A phenylalanine sits on a strand of this target, a bacterial ChrR-like cupin domain-containing protein, offering a binder a flat, greasy ring to lean on. Nearby loops add a valine, several glycines and an arginine. Our starting design, a helical minibinder of 85 residues, lays its first two helices across this patch. Every structure and binding effect described here is computed, and none is a laboratory measurement.

Target sequence: MLSPTDSIVFSNLLEKAVTLRNSDEWDEFRPGVTAHWLYHEDGDGPSAVLLRYQPGARVTEHEHVGYEHMFVLDGDQFDEHGSYPAGSFVVNPPGTCHSPGSVGGCVALLIYERAVRFIDEP

Starting binder: QSAFDAFWELALIIYAKAEEQGKDEEARALIQDFFDKFAELKGRLDDETLAEALEAFADRVEDDDFDFKKESFEEIVDEFLEKHQ

In silico complex, binder last:
């Protein structure tokens, strides 16, 4: 997807998180985690995405290369630093690392300045 | 991240156990309470000790007679801490 040149509006994301959760409108992202892209550039540039974690899904440790902003729309998410029920807004500055997951499943809005960098560790 | 890995495995066990009892909504709240206690203990214990405590607690949760309504998370953790004083 090329960079947009005009404002883009996505209305009713809270409602969409619920209605999309059981749909097939998701791309593969990571094991147990799928994506509904709102905006993304080719490569590792800026993006905004809805991520759906299946119950028990956990993403391997990664570093935030740019700022990551997360708003949990439904369910809950955990990492080494906190717990994030629906309504949580999380800011992950560049250089921070974590391995987040969702025990019961969740849908979250992720806004990335840059794609994250996965750590090759067990 | 050994302590958080242990918390993660415990949380999965708790969720599965609660799901078997039809208590999915209660499981989410319970796991939140467990995380809050985990975060408190992380400030008091080194990672290895905390991981061992969480593994012992996971063994207790897996017992066939474990009942979330009858057994206090706080009591089980306190018993572990007394054994490691």
């Amino acid at each position: 997807m090329l960079s947009p040149t005009d404002s883009i509006v996505f209305s009713n994301l809270l409602e969409k998180a619920v209605t999309l959760r059981n749909s097939d409108e998701w791309d593969e992202f990571r094991p147990g985690v799928t994506a509904h892209w709102l905006y993304h550039e080719d490569g590792d540039g800026p993006s905004a995405v809805l991520l759906r974690y299946q119950p028990g899904a956990r993403v391997t440790e990664h570093e935030h290369v740019g700022y990551e902003h997360m708003f949990v729309l439904d369910g809950d998410q955990f990492d080494e630093h906190g717990s994030y029920p629906a309504g949580s807004f999380v800011v992950n500055p560049p250089g921070t690392c974590h391995s987040p997951g969702s025990v019961g499943g969740c849908v979250a809005l992720l806004i990335y300045e840059r794609a994250v960098r996965f750590i090759d560790e067990p | 991240q050994s302590a958080f890995d242990a918390f993660w495995e415990l949380a999965l066990i708790i969720y599965a156990k609660a799901e078997e009892q039809g208590k999915d909504e209660e499981a989410r709240a319970l796991i939140q309470d467990f995380f809050d206690k985990f975060a408190e203990l992380k400030g008091r214990l080194d990672d290895e000790t905390l991981a061992e405590a969480l593994e012992a607690f996971a063994d207790r949760v897996e017992d066939d007679d474990f009942d979330f309504k009858k057994e206090s998370f706080e009591e089980i953790v306190d018993e572990f801490l007394e054994k490691h004083q």

That phenylalanine is the target's Phe78, and the binder meets it with Phe4 and Phe7 from helix 1 and Ile31 and Phe35 from helix 2. The binder's Trp8, Leu12 and Tyr15 gather around the target's Val103, while its Asp5 pairs with the target's Arg58. Each candidate is compared with the baseline, the best design so far, and every substitution is in the binder.

With Phe35→Leu, the first candidate is predicted to bind the target far more loosely. The original ring lies against the target's Phe78, Gly82 and Ser83. Leucine keeps Phe78 and Ser83 but misses Gly82, and the binder's Ile31 loses touch with the target's Val103. Glycine has no side chain, so it leaves a flat stretch of backbone that a ring probably covers better than a branched chain can.

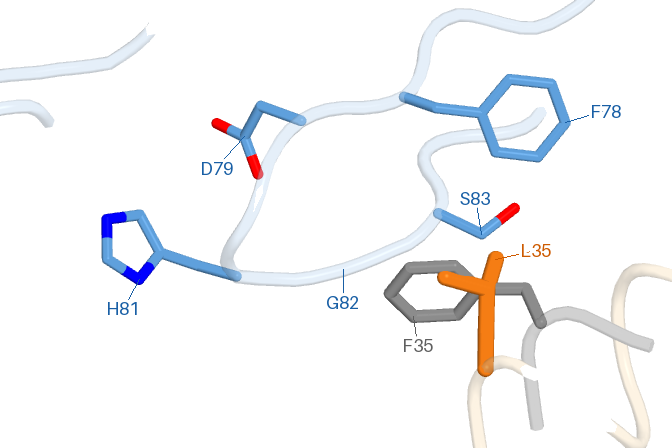
Phe35→Leu near the target's Phe78, Gly82 and Ser83, with the old side chain in gray, the new one in orange and target residues in blue. In every panel, a dashed line is a polar contact in that particular model; some don't hold up in repeat predictions, and the text doesn't count them.

Arg28→Tyr, on helix 2, weakens predicted binding. The arginine has a mixed setting: it forms a salt bridge with the target's Asp76 and a hydrogen bond to the backbone of Gly104, but it also sits near the positive charge of the target's Arg21. Tyrosine only grazes Gly104. It seems to give up the useful polar contacts without packing well in return, and new hydrogen bonds from the binder's Gln32 and Asp36 do not make up the difference.

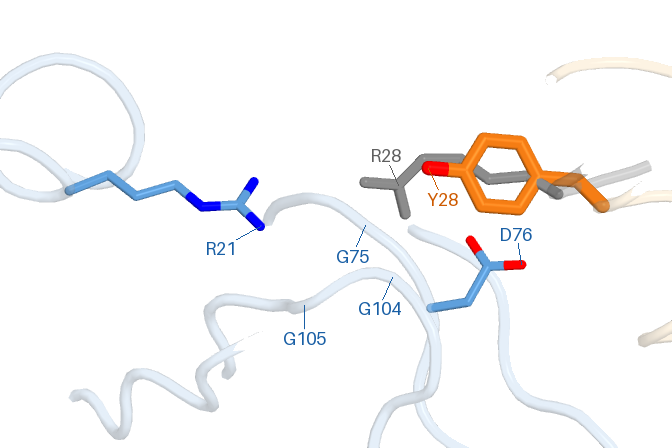
Arg28→Tyr with the target's Arg21, Asp76 and Gly104.

The Phe4→His variant is a much worse binder than the baseline in the prediction. Phe4 nestles among the target's Arg58, Phe78, Asp79 and Glu80, and with histidine the complex has no reliable arrangement. Those charged neighbors might seem to invite a polar ring, but the site probably depends on the larger, more hydrophobic face of phenylalanine.

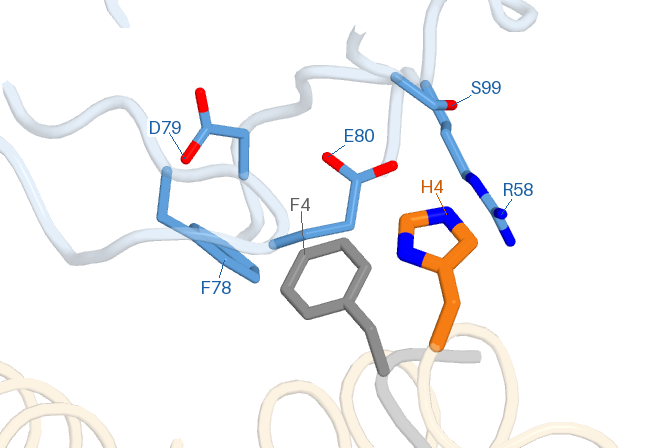
Phe4→His among the target's Arg58, Phe78, Asp79 and Glu80.

Gln21→Ala is predicted to be about neutral for binding. Neither side chain makes lasting contact with the target from this spot on helix 1. Some contacts shift elsewhere, to no net effect, and the baseline keeps its glutamine.

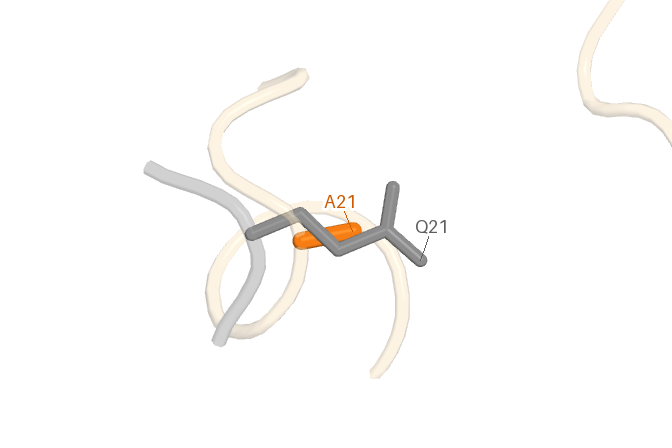
Gln21→Ala, with no target residue close enough to draw.

Against the baseline, Ile31→Val likely loses on computed binding. Valine touches the same target residues as isoleucine, Phe78 and Val103, but with one less carbon it may fill the space between them less snugly. Over on helix 1, Phe4 also slips off the target's Phe78, and Trp8 off its Gly56.

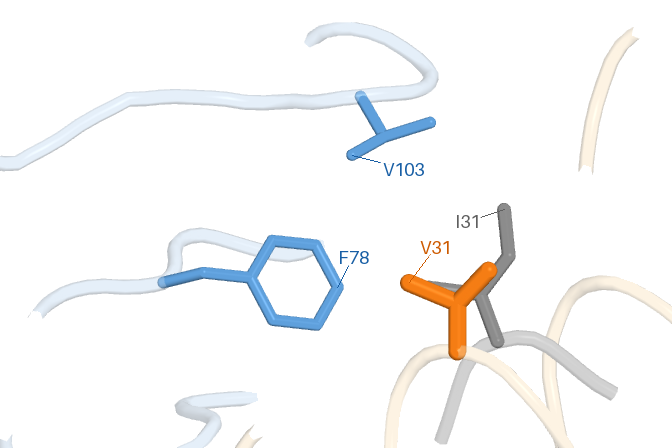
Ile31→Val beside the target's Phe78 and Val103.

At the same position, Ile31→Gln is expected to bind far more loosely. Glutamine loses the target's Phe78 and just brushes Val103. An amide needs hydrogen-bond partners, which these greasy side chains cannot supply, and that may be why a polar residue costs more here than a slightly smaller hydrophobic one.

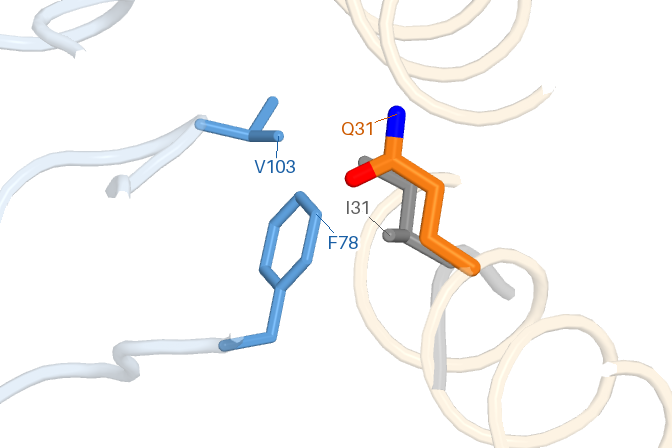
Ile31→Gln beside the target's Phe78 and Val103.

Together, Trp8→Phe and Leu12→Val strengthen predicted binding. Phe8 keeps the tryptophan's partners on the target: Gly56, Arg58, Gly101, Ser102 and Val103. Position 12 trades the target's Val103 for Gly56, and the binder's Ala11 now rests on Val103. Smaller side chains may let helix 1 settle more closely against the loops, though we cannot credit either substitution alone. Both enter the baseline.

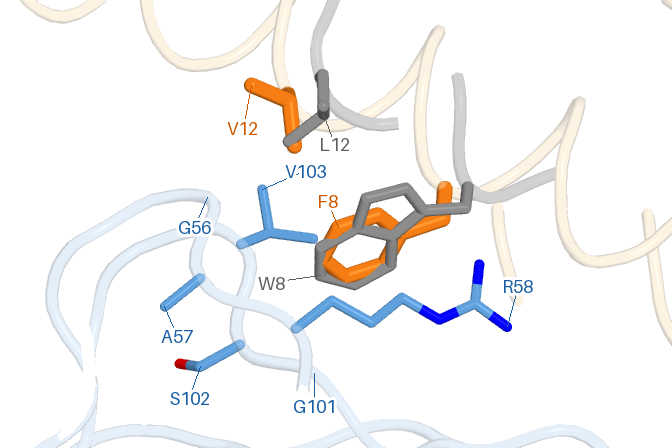
Trp8→Phe and Leu12→Val with the target's Gly56, Arg58, Gly101, Ser102 and Val103.

The candidate combining Phe8→Tyr and Ala11→Leu is modelled as a much worse binder than this new baseline. One substitution adds a hydroxyl to the ring lying on the target's loops, and the other adds bulk where alanine meets the target's Val103. No dependable bound structure emerges. Crowding or a poorly placed hydroxyl could be responsible, and the pair cannot tell us which.

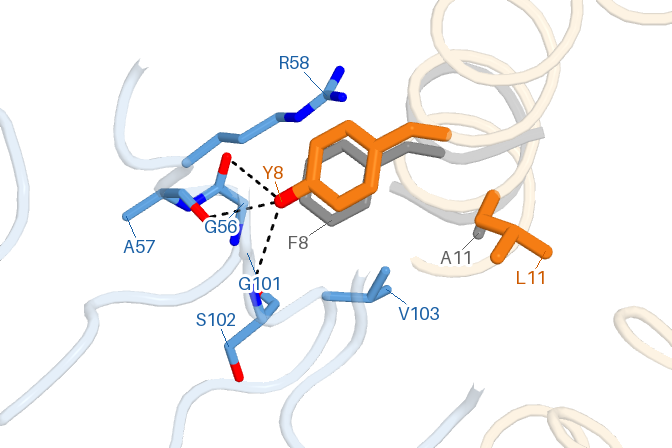
Phe8→Tyr and Ala11→Leu near the target's Gly56, Arg58 and Val103.

Arg28→Val is favorable for predicted binding. In the current baseline, the arginine's only notable interaction is its uneasy closeness to the target's Arg21. Valine removes that repulsion and packs against the target's Asp76, while the binder's Phe35 picks up the target's His81. Tyrosine also removed the charge, but it hardly packed, and it replaced an arginine that still had its salt bridge. Compact shape and the changed context may therefore both matter. Val28 is carried forward.

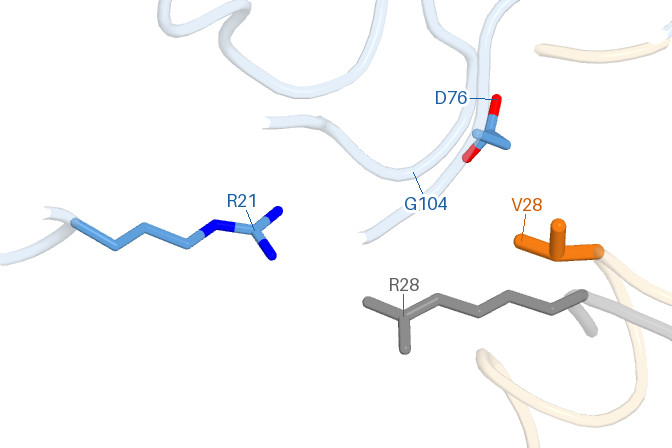
Arg28→Val with the target's Arg21, Asp76 and Gly104.

Gln32→Asn likely loses to the baseline on computed binding. By now the glutamine, on helix 2, leans on the target's Phe78. The shorter asparagine keeps that contact and adds hydrogen bonds to the target's Asp76 and Ser83, although the binder's Phe35 lets go of His81 on the target. The contacts do not readily explain the result. Surface hydrogen bonds may gain little over bonds to water, and asparagine is generally less comfortable in a helix.

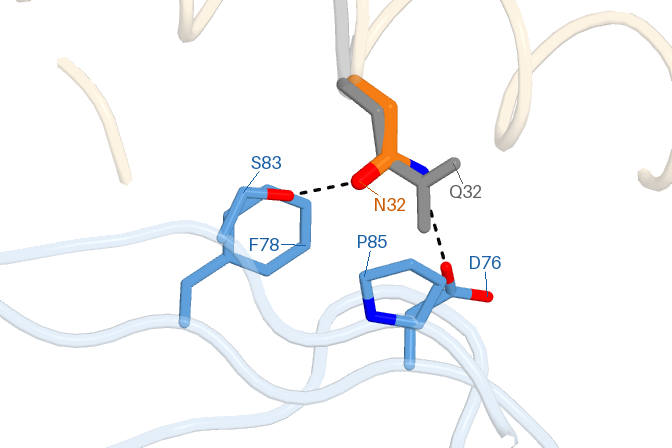
Gln32→Asn with the target's Asp76, Phe78 and Ser83.

With Gln32→Asn and Asp36→Asn together, the design is predicted to bind far more loosely. Asn32 again hydrogen-bonds to the target's Asp76 and Ser83, but this time it is off Phe78. Position 36 has no stable contact with the target before or after. Since the drop exceeds that for Gln32→Asn alone, the second substitution appears to add a cost, perhaps indirectly.

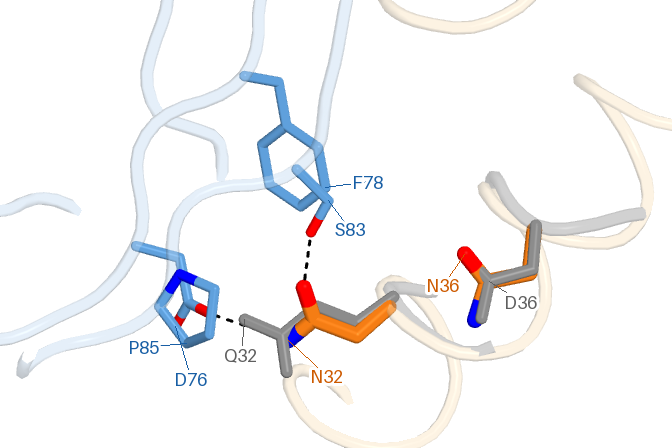
Gln32→Asn and Asp36→Asn near the target's Asp76, Phe78 and Ser83.

Phe7→Lys sharply weakens predicted binding. Phe7 sits against the target's Phe78, ring on ring, and the lysine variant cannot be placed on the target with confidence. The likely trouble is that a flexible, charged chain both removes aromatic packing and brings a charge into a hydrophobic cluster.

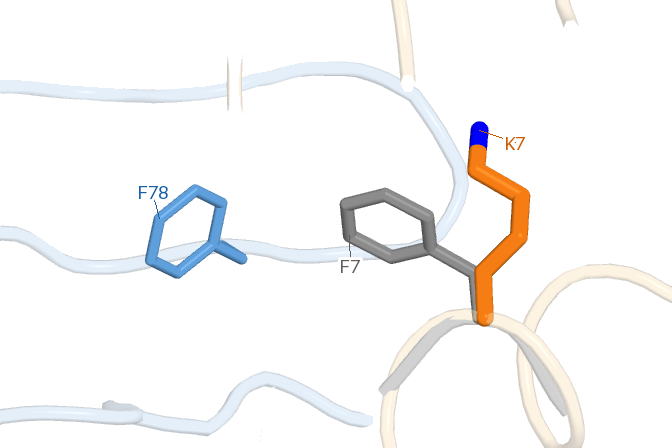
Phe7→Lys next to the target's Phe78.

The Ala11→Ile variant is computed to be a much worse binder than the baseline. Alanine's methyl group already reaches the target's Val103, and with isoleucine the bound arrangement becomes uncertain. This time position 11 changes alone, which suggests that it has little room for a larger side chain. The earlier candidate carrying Leu11 fits that reading.

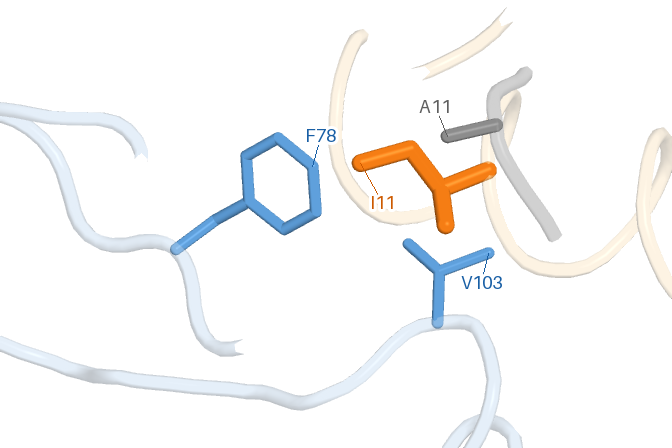
Ala11→Ile near the target's Phe78 and Val103, with the variant laid onto the earlier design's pose.

Asp5→Glu is predicted to be unfavorable for binding. Aspartate forms a salt bridge with the target's Arg58, whereas glutamate scarcely reaches it. The charge is unchanged, so geometry is the probable cause: the extra methylene may carry the carboxylate past its partner.

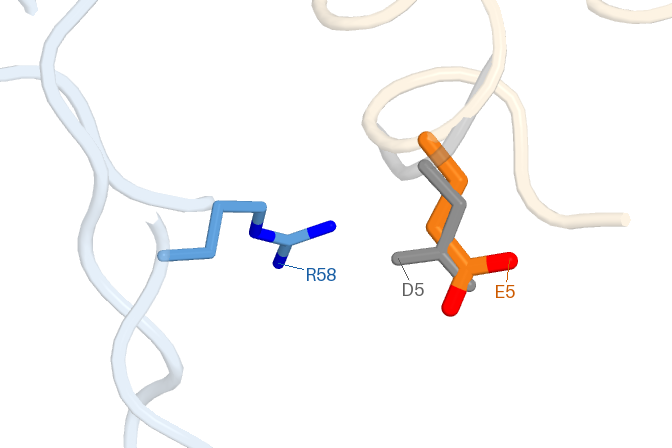
Asp5→Glu beside the target's Arg58.

Against the baseline, Tyr15→Arg likely loses on computed binding by a wide margin. Arginine touches the target's Val103 and Gly104 just as tyrosine does, but helix 2 suffers: Val28, Gln32 and Phe35 lose their respective contacts with the target's Asp76, Phe78 and His81. The rigid ring may cover this uncharged loop better and help hold the neighboring helix in position.

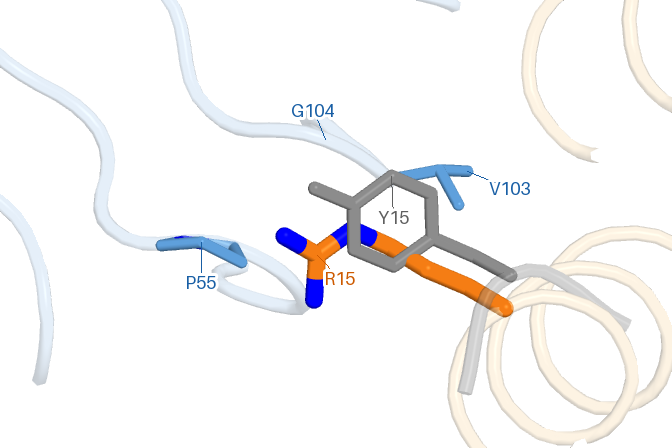
Tyr15→Arg with the target's Pro55, Val103 and Gly104.

With Lys70→Ile, the design is predicted to bind more tightly. Position 70 is on helix 4, where neither residue makes sustained contact with the target. At the interface, the binder's Val12 regains the target's Gly56, which it lost when Val28 arrived, and Phe35 leaves the target's His81. These small shifts do not explain the gain, which may come through the binder's own packing. Ile70 joins the baseline.

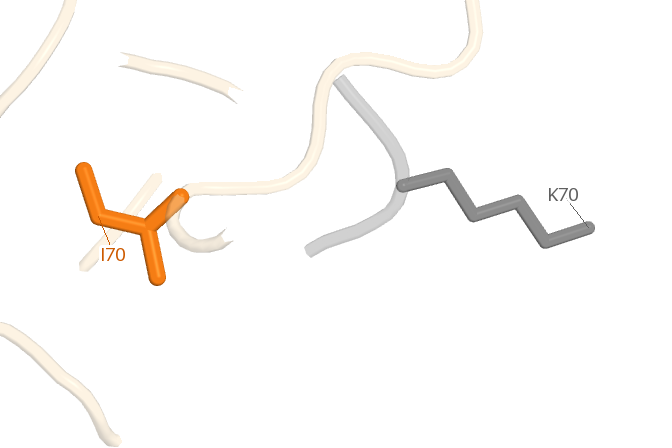
Lys70→Ile, with the old binder laid onto the new pose and no target residue close enough to draw.

Ile31→Phe greatly weakens predicted binding. In this baseline the isoleucine contacts the target's Phe78, and the ring reaches both Phe78 and Val103. However, the binder's Val28 comes off the target's Asp76, and its Gln32 comes off Phe78, as though the added bulk props helix 2 away. Taken with valine and glutamine, this points to a space that suits a hydrophobic side chain of isoleucine's size.

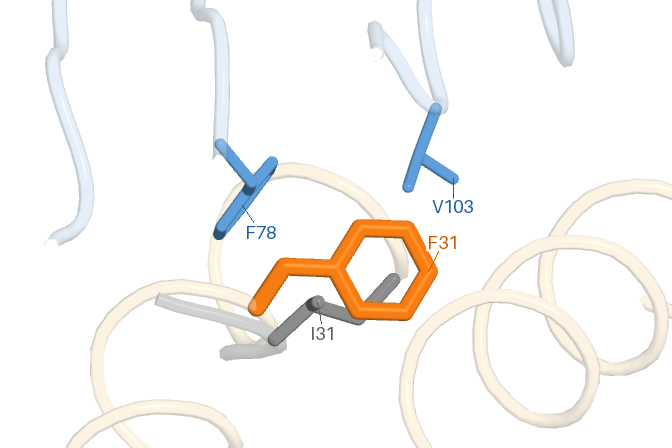
Ile31→Phe beside the target's Phe78 and Val103.

The best design overall carries Trp8→Phe, Leu12→Val, Arg28→Val and Lys70→Ile. It is predicted to bind far better than the starting design, and its interface is modelled with confidence.

Final binder: QSAFDAFFELAVIIYAKAEEQGKDEEAVALIQDFFDKFAELKGRLDDETLAEALEAFADRVEDDDFDFKIESFEEIVDEFLEKHQ

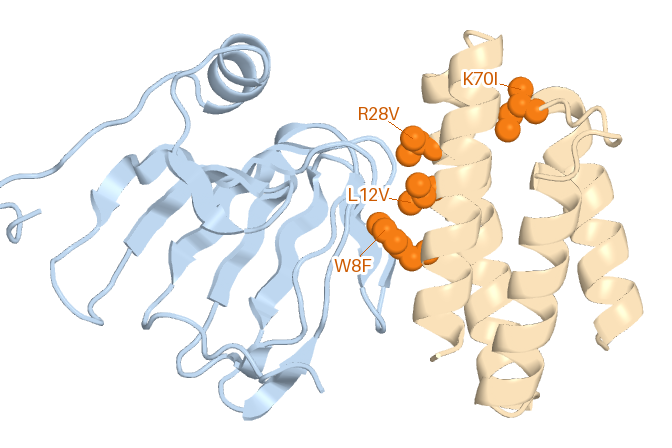
The final complex, with the target in pale blue, the binder in pale orange and the side chains that differ from the start as orange spheres.

So what does this target want? The predictions favor a hydrophobic cluster around its Phe78, built from phenylalanines at binder positions 4, 7 and 35 and an isoleucine at 31, with glutamine preferred to asparagine at 32. Over the target's Gly56 and Val103 loops, they favor Phe8 paired with Val12, a small alanine at 11 and a tyrosine ring at 15. At the edges, the binder's Asp5 has the reach to pair with the target's Arg58, and a compact, uncharged Val28 suits the spot near the target's Asp76 and Arg21. Away from the interface, isoleucine is favored over lysine at 70, for reasons that remain unclear.

The same predictions argue against polar or charged replacements at binder positions 4, 7, 15 and 31, extra bulk at 11 or 31, tyrosine at 28, and trading the ring at 35 for leucine. In these models, a side chain's fit with its neighbors is a better guide than the gain of another hydrogen bond or contact.